# Substitutions in a minibinder against a DUF1232 domain-containing protein

The starting design was a 69-residue minibinder that laid two helices and their connecting loop against its target, a DUF1232 domain-containing protein.

Target sequence: MIREYKGYYEFLKDEMDRFRGDFDNYIFYVPEFFKLLCDLLNEDIEKEDRNKISCALGYFVAPEDVIPEEIYGPAGYIDDIFLCCFVLNDLKDKYGIKLLKSLWNHDEDLESILNYSYKESSKIIKEKNLEDEILKYVGLK

Starting binder: QNRLLKLMFLQLKIILQLIENAKEHGNDDEKVYKFLQRLPDEHVKKIKKYVKENGEDEEEEEIDELLFQ

The binder's first helix ran from target F11 and Y8, past V61 and the target's N-terminal residues, to R50. Its loop met target K47 and N51, and its second helix covered target G58, Y59 and the C-terminal stretch around Y137.

All structures and outcomes here were computed, not measured. Each step changed the best design so far, called the template, and was compared with it.

## Step 1: L10Y/K31R

Binder L10, in the first helix, lay against target G7, Y8 and F11, while K31, in the second, touched target G139. Swapping in L10Y/K31R left a binder predicted to be about equally good, so the template stayed. The tyrosine kept leucine's partners, and the arginine added a hydrogen bond to the target's K141 backbone, with no evident net benefit.

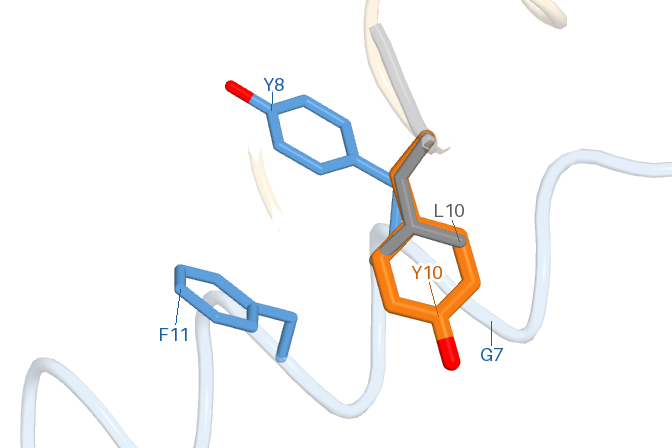
L10Y, with the old side chain gray, the new one orange, and target G7, Y8 and F11 blue. Throughout, dashed lines are the polar contacts of just the one model drawn; some don't hold up in repeat predictions, and the text doesn't count them.

## Step 2: R3M/N27G/F35V

Binder R3 formed a salt bridge with target E15, N27 hydrogen-bonded to target N51, and F35 covered target G58, Y59, Y137 and V138. Adding these substitutions made predicted binding far weaker, and they were discarded. The binder could no longer be placed reliably. Losing the aromatic ring or loosening the loop with glycine may have been responsible.

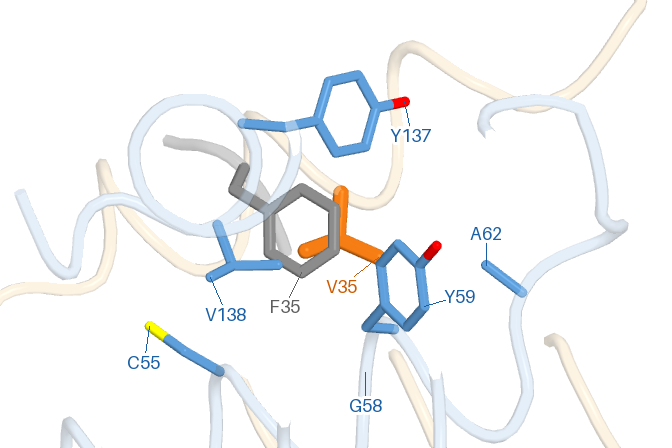
F35V with target G58, Y59, Y137 and V138.

## Step 3: L7K/K31R/V32T

Binder L7 touched target Y8 and F11, K31 met target G139, and V32 rested on target S54 and C55. Following these substitutions, the target was predicted to be bound better, and this design became the template.

The lysine retained target F11, the arginine again bonded to the target's K141 backbone, and the threonine hydrogen-bonded to target N51. Threonine adds a hydroxyl at valine's size, which plausibly suited this partly polar site, though no substitution could be credited individually.

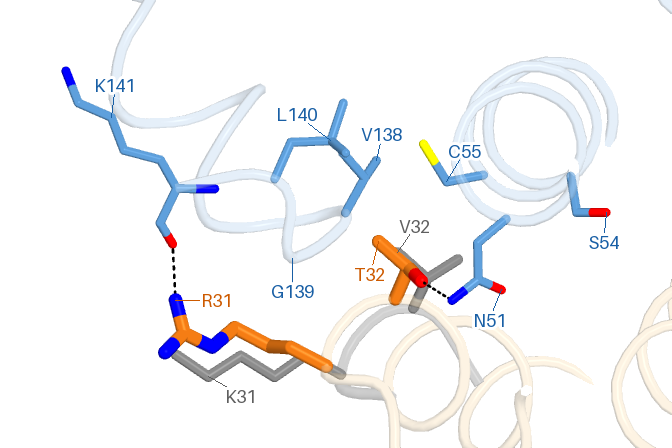
V32T and K31R with target N51, C55, G139 and K141.

## Step 4: R3M/R38K/L39Q

Binder R3 now paired with target D14 and E15, R38 bonded to the target's Y137 backbone, and L39 lay on target G58 and A62. The computed effect on binding was roughly neutral, and the template stayed. Methionine kept only target F11, lysine had no lasting partner, and glutamine merely grazed the surface. The lost contacts therefore seemed dispensable.

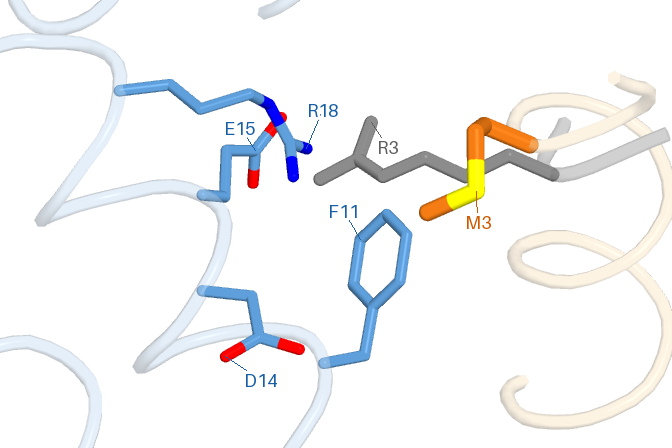
R3M with target F11, D14, E15 and R18.

## Step 5: N21D/F35W

Binder N21 had no persistent contact in this template, while F35 sat against target C55, G58, Y59, Y137 and V138. N21D/F35W strengthened predicted binding, and both were carried into the new template.

The aspartate formed a salt bridge with target R50, bonded to the target's M1 backbone and touched target L41. Tryptophan covered nearly the same patch as phenylalanine. The new charge pair, the broader ring or both could explain the gain.

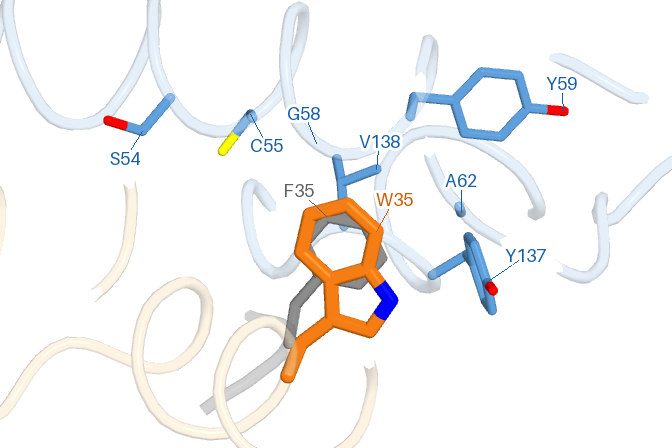
F35W with target G58, Y59, Y137 and V138.

## Step 6: Q11K/Q17M

In the first helix, binder Q11 hydrogen-bonded to target Y8, and Q17 to the backbone of target R3 and E4. Swapping in Q11K/Q17M gave a weaker predicted binder, which was set aside. Those bonds disappeared, although the lysine reached the target's A62 backbone. Binder D21 also lost its bond to target M1 and its contact with target L41, so the cost may have been spread along the helix.

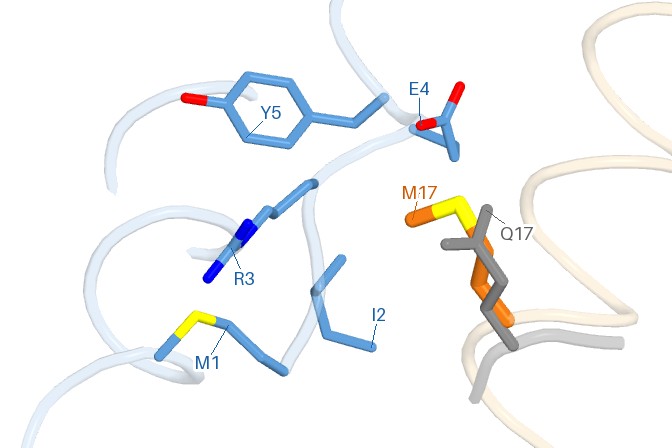
Q17M with target I2, R3, E4 and Y5.

## Step 7: R3K/L39F

Binder R3 paired with target D14 and E15, and L39 touched target A62 and P63. Adding R3K/L39F made modelled binding weaker, so neither was kept. Lysine retained the bridge to target E15, and phenylalanine additionally reached target G58. Since step 4 had tolerated losing the bridges altogether, the bulkier ring was the likelier cause.

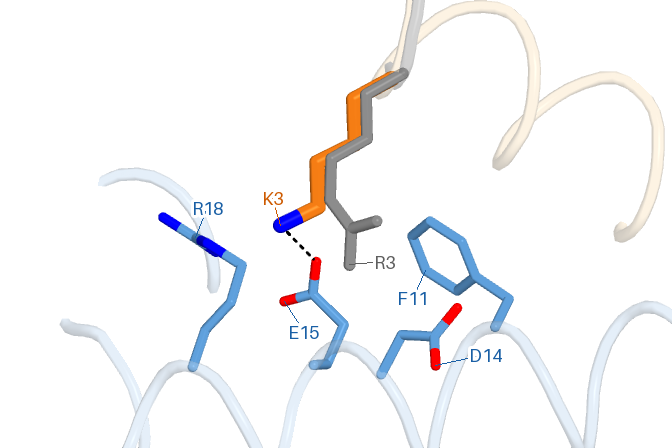
R3K with target F11, D14, E15 and R18.

## Step 8: L10Y/I14V/Q17M

Binder L10 touched target G7, Y8 and F11, I14 nestled among target I2, Y5, F34 and V61, and Q17 held the target's N-terminal backbone. Following these substitutions, the target was predicted to be bound worse, and the template stayed. Tyrosine lost target F11, valine and methionine both lost target I2, and the backbone bonds vanished. Thinner hydrophobic packing probably contributed.

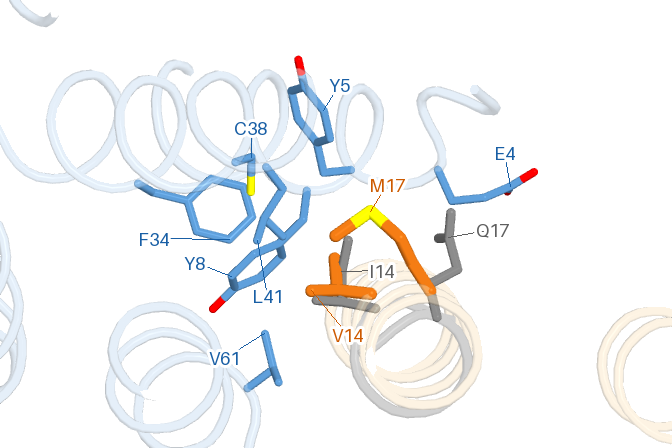
I14V and Q17M with target E4, Y5, F34 and V61.

## Step 9: K13E/E42K

Binder K13 had no stable partner, and E42 only brushed target P63. The predicted effect of these charge reversals was about neutral, and neither was kept. The glutamate sat near like-charged target E4, while the lysine still brushed target P63. Both positions were probably too peripheral to matter much.

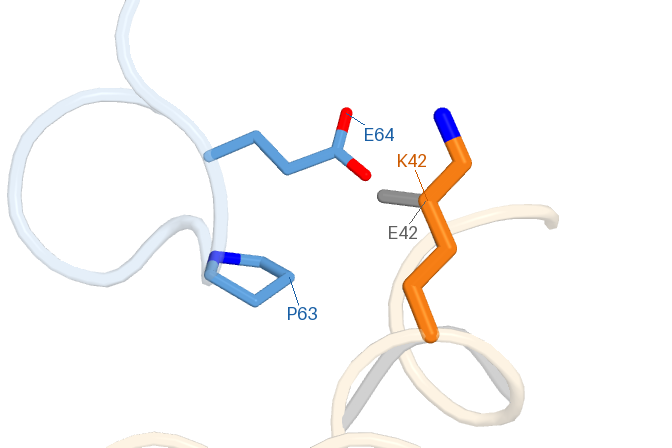
E42K with target P63 and E64.

## Step 10: I15V/L18F/E24D

Binder I15 touched target V61, L18 fitted among target I2, S54 and L57, and E24 grazed target M1. I15V/L18F/E24D greatly weakened predicted binding and was discarded.

Valine kept target V61, and aspartate had no lasting contact. Phenylalanine reached target C38 and L41, while binder D21 lost target L41 and binder Q17 lost target I2. The ring may have crowded its neighbours out of position.

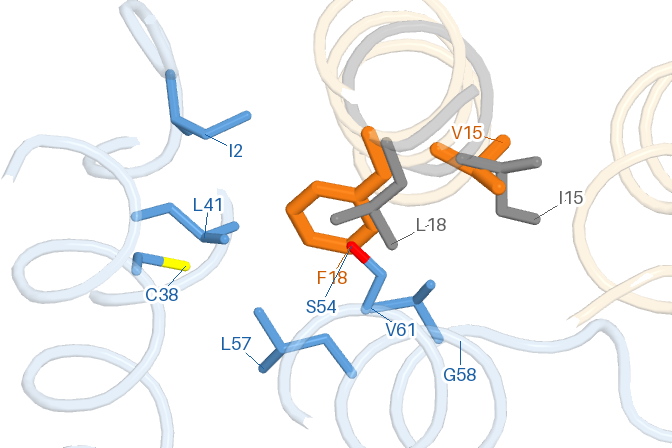
L18F and I15V with target I2, C38, L41, L57 and V61.

## Step 11: N2D/K13E/H25T

Binder N2 and K13 lacked regular contacts, whereas H25 leaned on target R50 and hydrogen-bonded to it. Swapping in these residues left an about equally good predicted binder, and the template stayed. Aspartate remained free, glutamate again neared target E4, and threonine touched target R50 without the bond, suggesting that packing sufficed there.

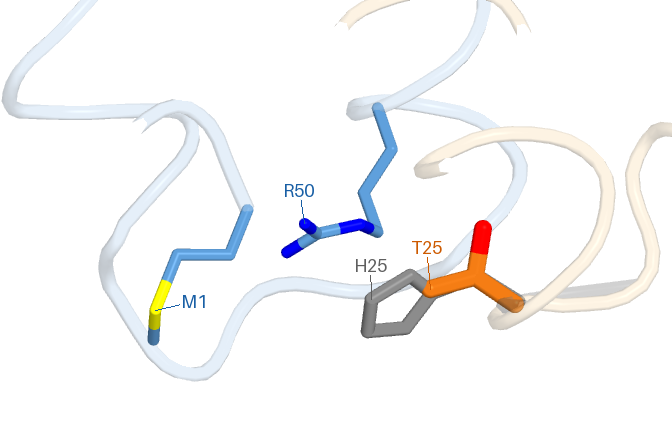
H25T with target M1 and R50.

## Step 12: R3E/L10H/T32I

Binder R3 paired with target D14 and E15, L10 lay on target G7, Y8 and F11, and T32 touched target C55 and bonded to the target's V138 backbone. Adding these substitutions made computed binding weaker, and they were dropped.

Glutamate lost the salt bridges, histidine lost target F11, and isoleucine traded the hydrogen bond for packing on target N51 and S54. An acid facing an acidic patch was one plausible penalty, and the missing hydroxyl another.

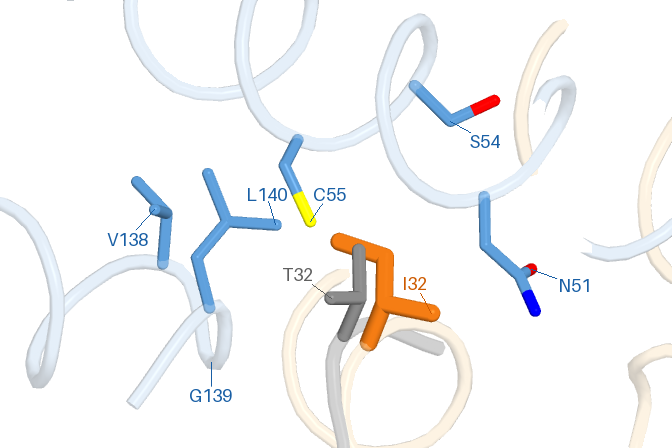
T32I with target N51, S54, C55 and V138.

## Step 13: Q17Y/E24K

Binder Q17 bonded to the backbone of target R3 and E4, and E24 skimmed target M1. The effect on predicted binding was roughly neutral, leaving the template in place. Tyrosine lay against target I2 and Y5 without those bonds, and lysine found no partner. The bonds thus seemed replaceable, perhaps by aromatic packing.

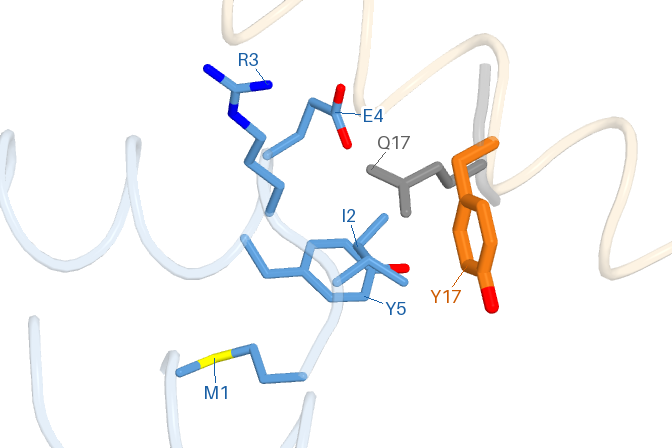
Q17Y with target I2, R3, E4 and Y5.

## Step 14: L10Y/Q17M/H43Q

Binder L10 touched target G7, Y8 and F11, Q17 held the target's N-terminal backbone, and H43 bonded to the target's V61 backbone beside P63. Following these substitutions, the target was expected to be bound less well, so none was kept. Tyrosine lost target F11, methionine touched only target R3, and glutamine disengaged. Loosening both helices at once may explain the decline.

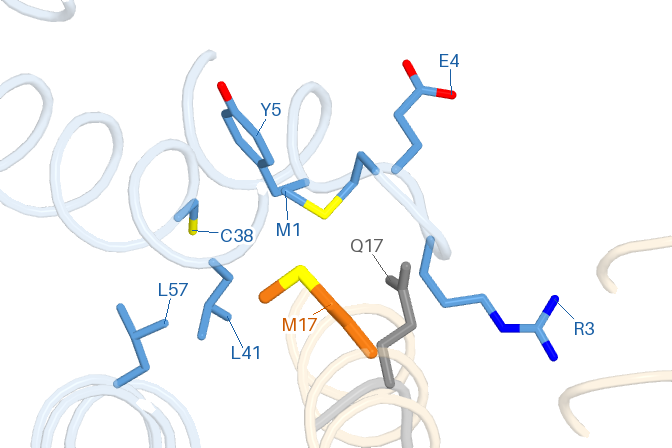
Q17M with target M1, R3, E4 and Y5.

## Step 15: R3E/L18F/L39W

Binder R3 faced target D14 and E15, L18 sat among target I2, S54 and L57, and L39 met target A62 and P63. The predicted effect on binding was strongly negative, and the template stayed. No dependable arrangement of the complex emerged, so contacts could not explain the result. Charge repulsion combined with crowding would fit the earlier steps.

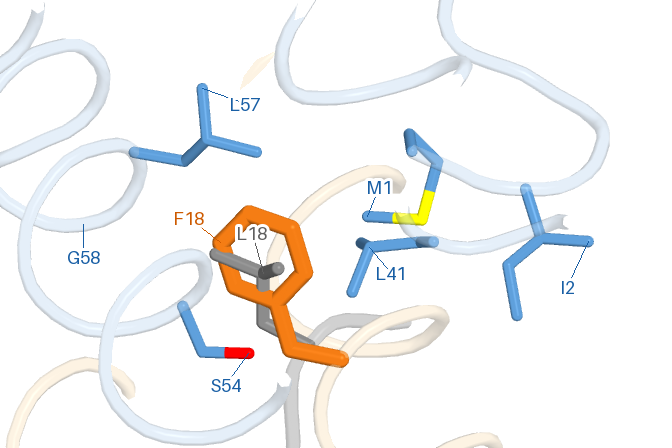
L18F with target I2, L41, S54 and L57.

## Step 16: I15V/R31Q/L39W

Binder I15 touched target V61, R31 held target G139 and K141, and L39 lay on target A62 and P63. I15V/R31Q/L39W weakened modelled binding and was not kept. Valine and glutamine made only glancing contacts, while tryptophan added target Y137. Its extra bulk apparently did not repay the losses and may have added to them.

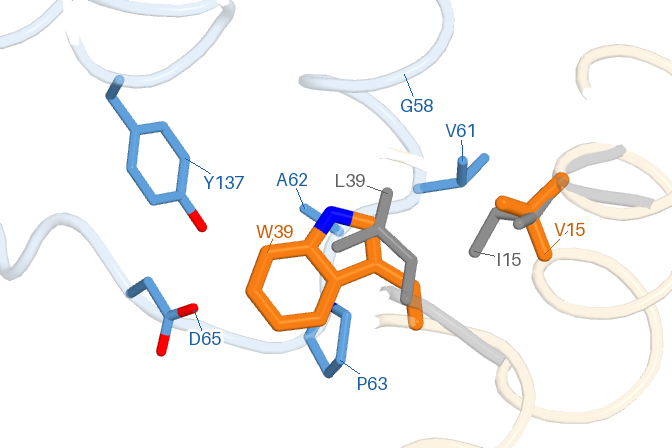
L39W and I15V with target V61, A62, P63 and Y137.

## Step 17: H25Q/E30L

Binder H25 bonded to target R50, and E30, in the loop, touched target N51. Swapping in H25Q/E30L left a weaker predicted binder, and the template stayed. Both residues still packed on their partners, and position 25 exchanged its bond for a backbone one to target K47. These contacts did not clearly explain the drop.

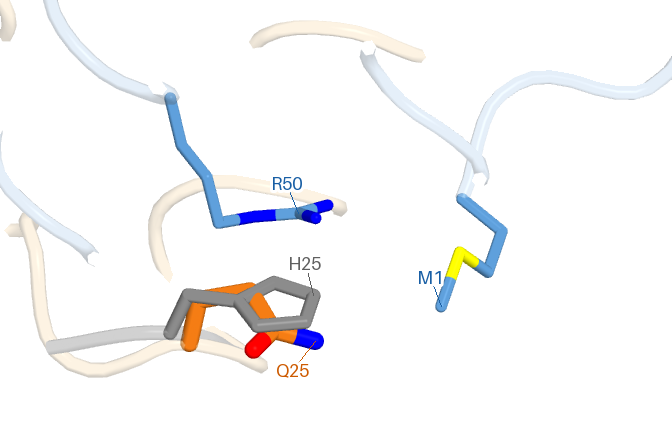
H25Q with target M1 and R50.

## The final design

The best design came from step 5. It carried L7K/N21D/K31R/V32T/F35W and was predicted to bind better than the start, with a confidently modelled interface.

Final binder: QNRLLKKMFLQLKIILQLIEDAKEHGNDDERTYKWLQRLPDEHVKKIKKYVKENGEDEEEEEIDELLFQ

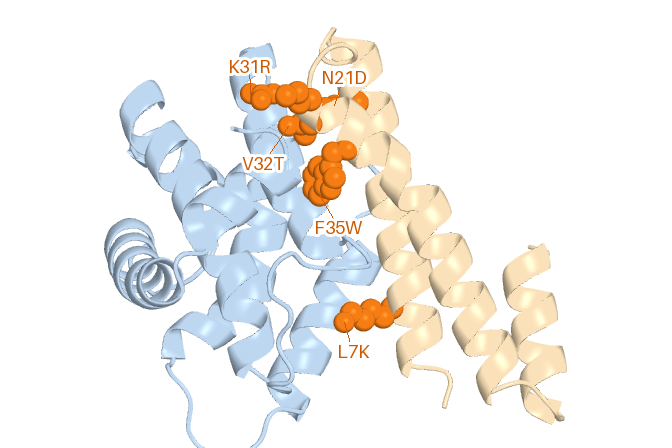
The whole final complex, with the target pale blue, the binder pale orange and side chains that differ from the start as orange spheres.

## What this target wants from a binder

The predictions favored a hydrophobic core with polar edges. On the binder's first helix, aliphatic I14, I15 and L18 covered target I2, Y5, F34, L57 and V61. On the second, a large aromatic at position 35 covered target G58, Y59, Y137 and V138.

Around that core, the favored binder had an acid at 21 facing target R50, arginine at 31 reaching target K141, and a small hydroxyl-bearing residue at 32. These arrived in groups, along with K7 and W35, so their separate contributions remained uncertain. Binder Q11 and H43 supplied hydrogen bonds to target Y8 and the target's V61 backbone, while binder positions 2, 13, 38 and 42 tolerated the changes tried.

The predictions disfavored combinations that put aromatic bulk at binder positions 18 or 39, shrank 14, 15 or 35 to valine, placed methionine at 17, or set an acid at 3 opposite target D14 and E15.